The starting design was a 78-residue minibinder that lay with its first strand and its helix against a VOC family protein from Actinomycetes. All structures and binding outcomes described here were computed, not measured.

Target sequence: MTTGNPHSQSVIPRVFVREPAGFVTFLRDIFGAQGEFHDGRPADVVIGDSVIMVSGIEERGEFPAFLYIYVENADAAFHRALDAGAESLEEPADMFYGDRRAMIRDPFGNILQIAHRVV

Starting design: KEIWAKGFVIYLEKEGGKLYVVVIVTLAVREPGEPPEAKTKTFKYYLPPGLSEDEMIREITKSQDEAAMKFMEELRAS

Predicted starting complex, target first:
């Protein structure tokens, strides 16, 4: 998708977790996300120029998300995530398409790829 | 010509009783002396049954990398 405006995104990922308030806090702590979870509705969580929606699993069941998240420094975010209880799946490395990328399983069961532009 | 990644969207899709990894790759392309343009293409890869969670993650990541490589090659050739 080629949108340059996060408020008019054509695609908004939806993430369903058992502890949505805790997940929003994790996103704030690791990725500098903005947003708050309130019972009874999904949270709109802003990460950089993008929005994702965070919900509890009540109606949809548990289904892990797989997200690719751009940050200022992938190595720093990766280590913060490990300190917060995430599991390393891939340590940071330079990818052939111009990103430095790491991959974790977060404490909520999601797979997160954490990257920054090397170019 | 310069090409670099702008984004990935990856999800699983069930079709005809089979499971697929869908990878939407967005790349930026810049011709010399021109502003960059964003290009997007969707790839779909069969995900075999019977995989453990760890094996599935590896297959999904492999599909992501293959999609990025193929799209970059396509744009370089055009």

On the binder's first strand, Trp4 rested against target Arg117, Ala5 formed backbone hydrogen bonds with target Tyr97 and Arg117, and Phe8 met target Tyr68 and Tyr97. Along the binder's helix, Ile57 touched target Ile111, Ile60 touched target Phe66, and Asp65, Ala68, Met69 and Met72 gathered around target Phe96. Binder Asp54 and Asp65 formed salt bridges with target Arg105 and Arg101, respectively, and binder Gln64 hydrogen-bonded to target Gln113. Each candidate carried substitutions in the binder and was compared with its parent, the best design up to that point.

The I57A/D65Y candidate's predicted binding fell far below the parent's. No reliable pose emerged. Alanine shortened the side chain that had reached target Ile111, while tyrosine replaced the charge paired with target Arg101 with a bulky ring. Either change could have been responsible.

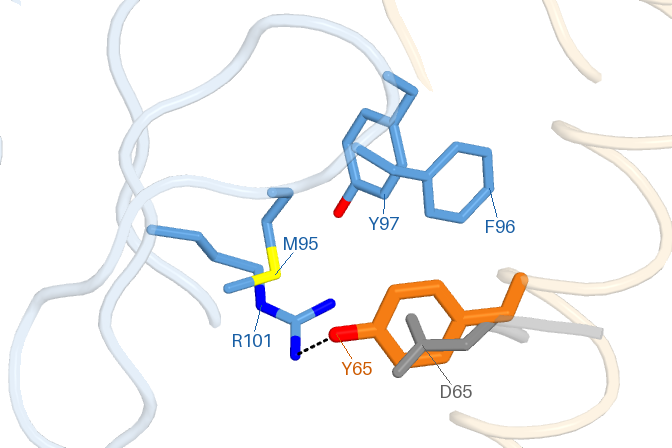
D65Y near target Met95, Phe96, Tyr97 and Arg101, with the old side chain in gray, the new one in orange and target residues in blue. Here and below, any dashes link polar atoms that lie close in one sampled model; only those that persist from model to model count as bonds in the text.

M69Y appeared inconsequential for predicted binding. Tyrosine lay against target Phe96 as methionine had, suggesting that this helix position accepted either large side chain. The parent was retained.

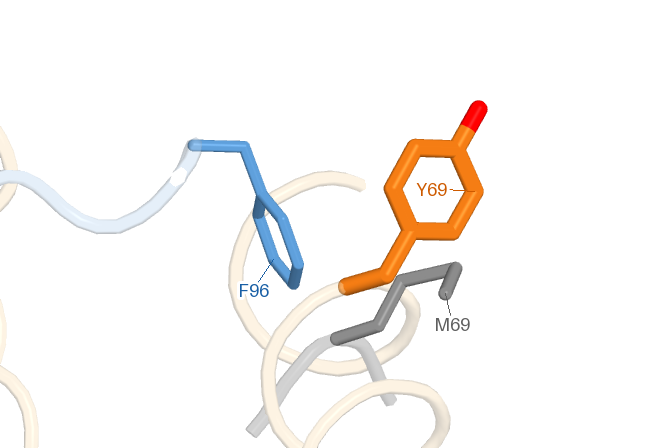
M69Y beside target Phe96.

Against the parent, D65M was predicted to yield a better binder. Methionine gave up the salt bridge with target Arg101 but kept contact with target Phe96 and added Tyr97. Binder Gln64 now hydrogen-bonded to that arginine, and binder Ile10 and Leu12 gained contacts with target Phe66 and Phe63, respectively. A flexible, nonpolar chain probably suited the aromatic neighbors better than a carboxylate did. This candidate became the parent.

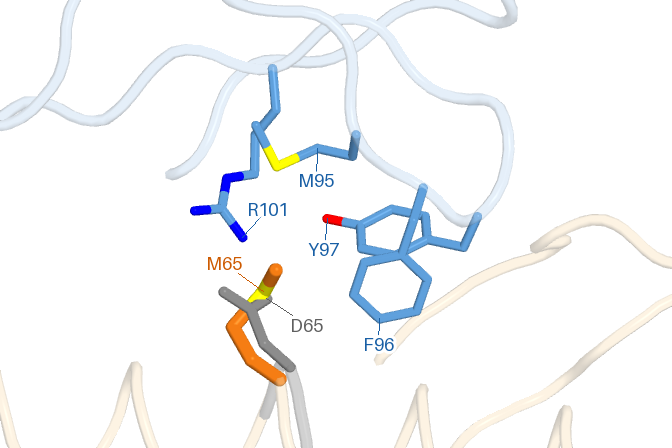
D65M with target Met95, Phe96, Tyr97 and Arg101.

The Q64A candidate greatly underperformed the parent in predicted binding. Glutamine had hydrogen-bonded from the helix to target Arg101 and Gln113, which a methyl group cannot do, and the candidate had no dependable placement. The amide likely anchored the helix by satisfying polar groups amid the target's aromatic rings.

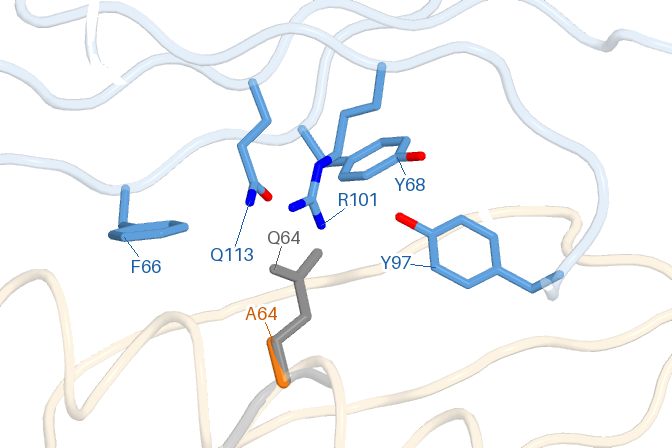
Q64A laid onto the parent's pose, with target Phe66, Tyr68, Tyr97, Arg101 and Gln113.

Together, M65I, M69L and M72L appeared highly detrimental to modelled binding. All three methionines had touched target Phe96, and Met65 and Met72 had also reached target Tyr97. The replacements remained hydrophobic, yet no convincing complex formed. Shorter, branched side chains may have fitted the rings poorly, although no single substitution could be blamed.

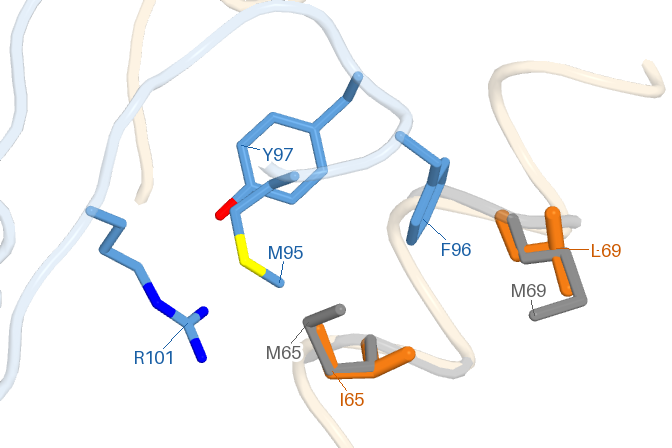
M65I and M69L near target Met95, Phe96, Tyr97 and Arg101.

Relative to the parent, K14F with E53R was predicted to give a much poorer binder. Binder Lys14 had made no stable target contact, and binder Glu53 had only grazed target Arg105, so lost contacts did little to explain the uncertain pose. Repulsion between the new arginine and the target's arginine was one possibility.

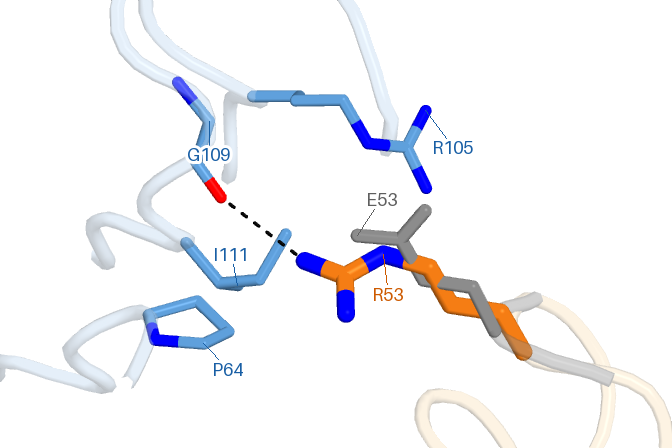
E53R with target Pro64, Arg105, Gly109 and Ile111.

The I60E candidate's computed binding was far weaker than the parent's. Isoleucine had leaned from the helix onto target Phe66, whereas the glutamate variant could not be placed reliably. Burying a negative charge against a nonpolar ring was probably costly.

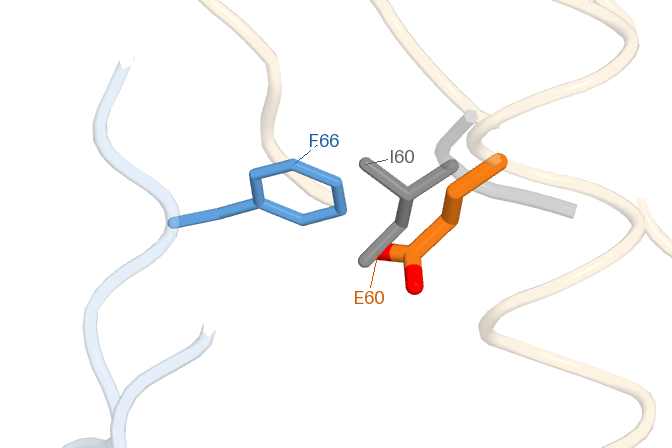
I60E beside target Phe66.

F8Q combined with M72P appeared very harmful to predicted binding. Binder Phe8 had contacted target Tyr68 and Tyr97, and binder Met72 had contacted target Phe96 and Tyr97. The candidate lacked a credible pose, which could have reflected loss of the aromatic ring, distortion of the helix by proline, or both.

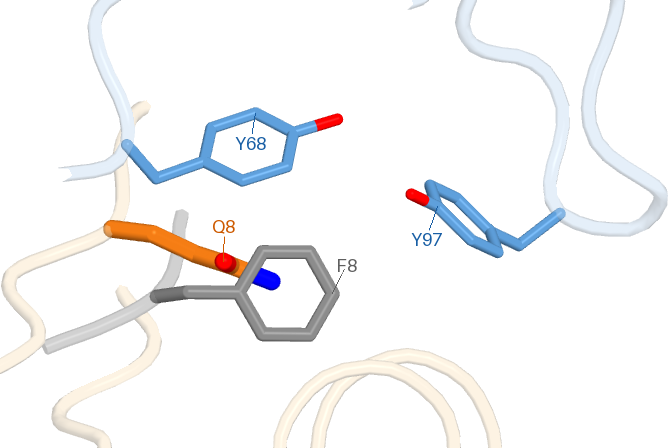
F8Q with target Tyr68 and Tyr97.

Against the parent, K6F, K14F and I57R were predicted to leave a far poorer binder. No binding arrangement was well supported. Binder Lys6 had merely brushed target Tyr70 and Arg117, and binder Lys14 had no consistent partner, but binder Ile57 had rested on target Ile111. Arginine there would bring positive charge to a hydrophobic patch beside target Arg105, a plausible but unisolated cause.

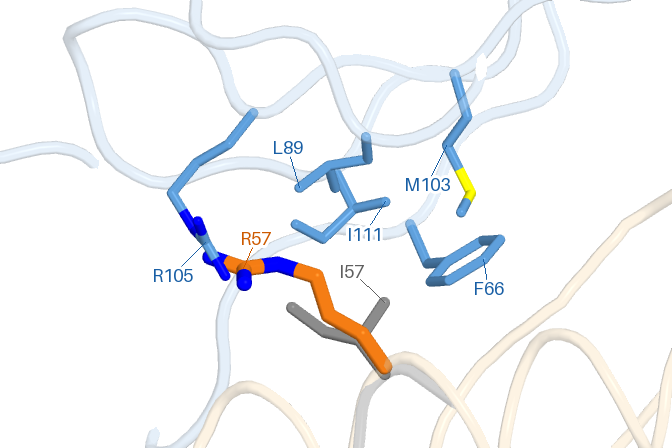
I57R laid onto the parent's pose, with target Phe66, Leu89, Met103, Arg105 and Ile111.

The G7K/L12Y candidate far outperformed the parent in predicted binding. On the first strand, Tyr12 preserved leucine's contact with target Phe63 and added a hydrogen bond to the backbone of target Pro64. Lys7 lightly touched target Gln9 and Tyr70, where glycine had grazed only the latter, and binder Ala68 gained contact with target Tyr97. The new ring may have improved the fit, and replacing glycine may have steadied the strand. Both substitutions were carried forward.

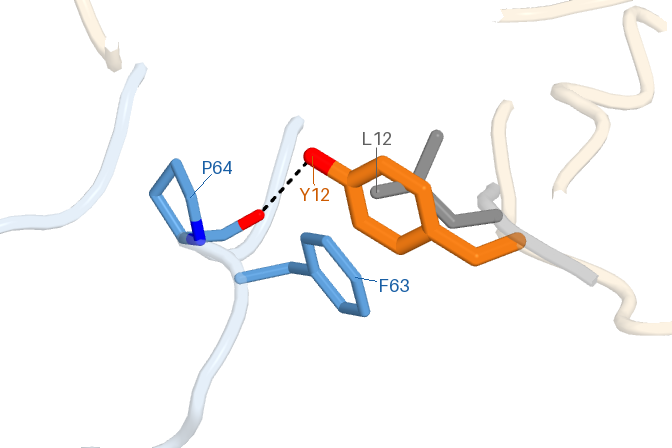
L12Y with target Phe63 and Pro64.

As a set, L19A, D54S and A68S appeared detrimental to computed binding. Ala19, on the second strand, still touched target Phe63, and binder Met56 gained contact with target Pro64. However, Ser54 lost the salt bridge to target Arg105, and Ser68 kept target Phe96 but lost Tyr97. Either loss might have explained the decline.

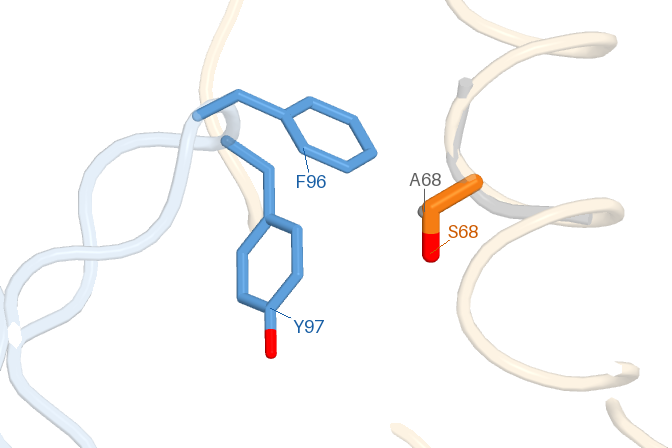
A68S with target Phe96 and Tyr97.

Compared with the parent, K6R, Y12H and D54R were predicted to produce a much poorer binder. Lys6 had formed a backbone hydrogen bond with target Arg117, whereas Arg6 only skimmed that residue and target Tyr70. His12 stayed against target Phe63 but no longer bonded to target Pro64. Arg54 paired with target Glu87 instead of Arg105, and this new salt bridge evidently did not offset the combined changes.

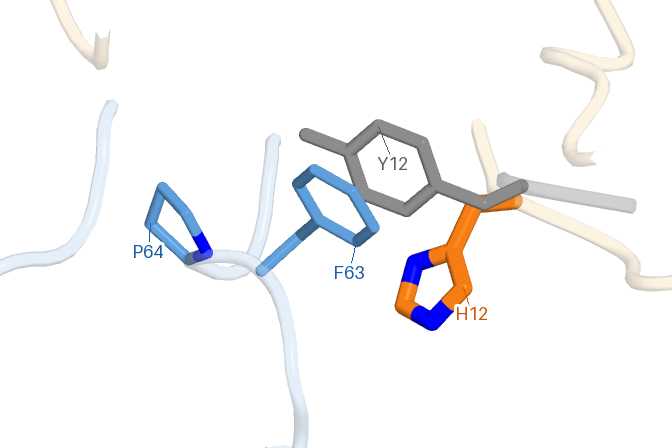
Y12H with target Phe63 and Pro64.

The F8Q/M69Y candidate's modelled binding trailed the parent's by a wide margin. Gln8 retained contact with target Tyr68 but lost Tyr97, while Tyr69 remained against target Phe96. Because M69Y had been neutral in an earlier parent, F8Q was the likelier cause.

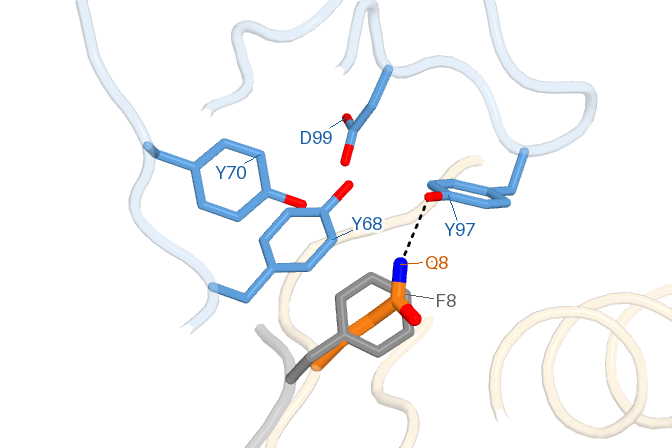
F8Q with target Tyr68, Tyr70, Tyr97 and Asp99.

F8Q alone appeared severely detrimental to predicted binding. With the ring between target Tyr68 and Tyr97 removed, no trustworthy pose remained. This isolated the substitution and suggested that a polar amide could not replace the broad nonpolar face of phenylalanine.

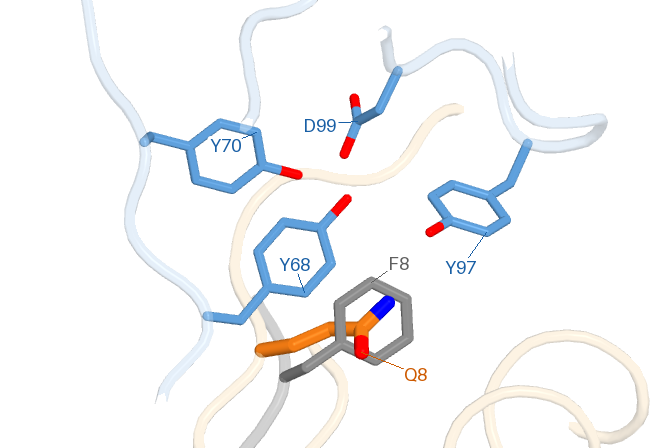
The single substitution F8Q near target Tyr68, Tyr70, Tyr97 and Asp99.

Against the parent, I60T with T61V was predicted to give a far poorer binder. Binder Ile60 had contacted target Phe66, and binder Thr61 had lain loosely near target Phe66, Glu90, Arg101, Met103 and Gln113. The candidate's placement was unresolved. Valine removed a hydroxyl from partly polar surroundings, which may have mattered, but the two substitutions were not separated.

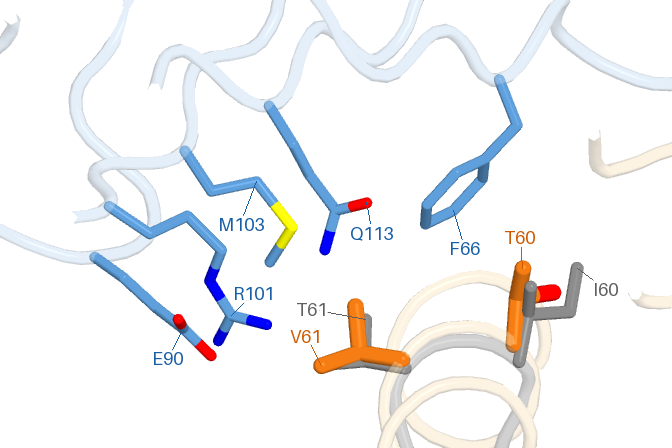
T61V and I60T laid onto the parent's pose, with target Phe66, Glu90, Arg101, Met103 and Gln113.

The A5P/L19N/I60T candidate outperformed the parent in predicted binding. Pro5 stayed against target Tyr97 but lacked alanine's backbone hydrogen bonds to target Tyr97 and Arg117. Asn19 and Thr60 maintained the contacts with target Phe63 and Phe66, respectively, showing that threonine could be tolerated at position 60. Binder Met56 gained target Pro64, and binder Ile57 gained target Leu89 and Met103. Meanwhile, the hydrogen bonds from binder Tyr12 to target Pro64 and from binder Gln64 to target Gln113 disappeared, as did the contact of binder Ala68 with target Phe96. Closer seating of the helix's early turns may have outweighed these losses, but no substitution could be credited individually. All three were kept.

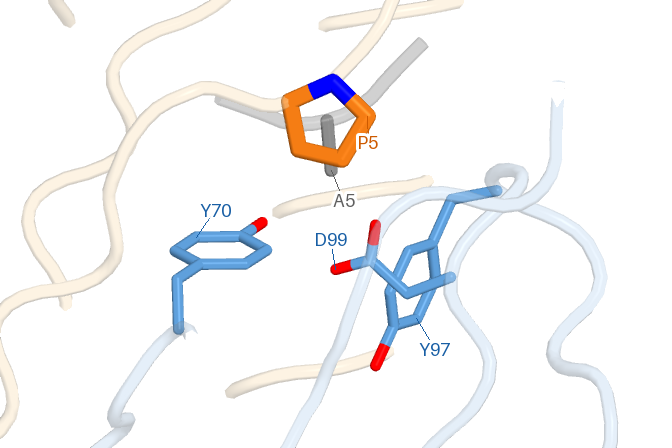
A5P with target Tyr70, Tyr97 and Asp99.

This candidate was the best overall, carrying A5P, G7K, L12Y, L19N, I60T and D65M. Its interface was modelled with confidence, and its predicted binding was far better than that of the starting design.

Final design: KEIWPKKFVIYYEKEGGKNYVVVIVTLAVREPGEPPEAKTKTFKYYLPPGLSEDEMIRETTKSQMEAAMKFMEELRAS

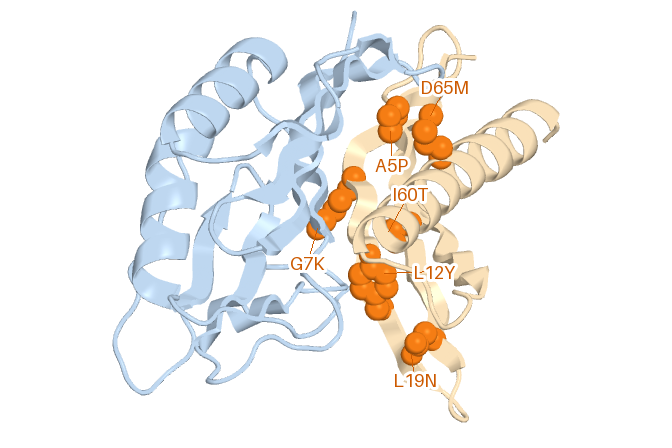
The final complex, with the target in pale blue, the binder in pale orange and side chains that differ from the start as orange spheres.

The predictions favored a binder that covered the target's aromatic residues with well-fitted, largely nonpolar side chains. The clearest preferences were phenylalanine at binder position 8, against target Tyr68 and Tyr97, and methionine at 65, against target Met95, Phe96 and Tyr97. Glutamine at 64 supplied the polar anchor, bonding in the final model to target Tyr97 and Arg101. Binder position 69 accepted methionine or tyrosine, and position 60 accommodated isoleucine or, in the final context, threonine.

Less directly, the predictions supported binder Tyr12 against target Phe63 and Phe66, introduced together with Lys7, and binder Ile57 against target Leu89, Met103 and Ile111. They also favored keeping binder Glu53 and Asp54 acidic opposite target Arg105. The changes most clearly disfavored were glutamine at 8, alanine at 64 and glutamate at 60. Arginine at 53, 54 or 57, branched replacements for the methionines around target Phe96, valine at 61 and proline at 72 also warranted caution, although each was tested only in combination.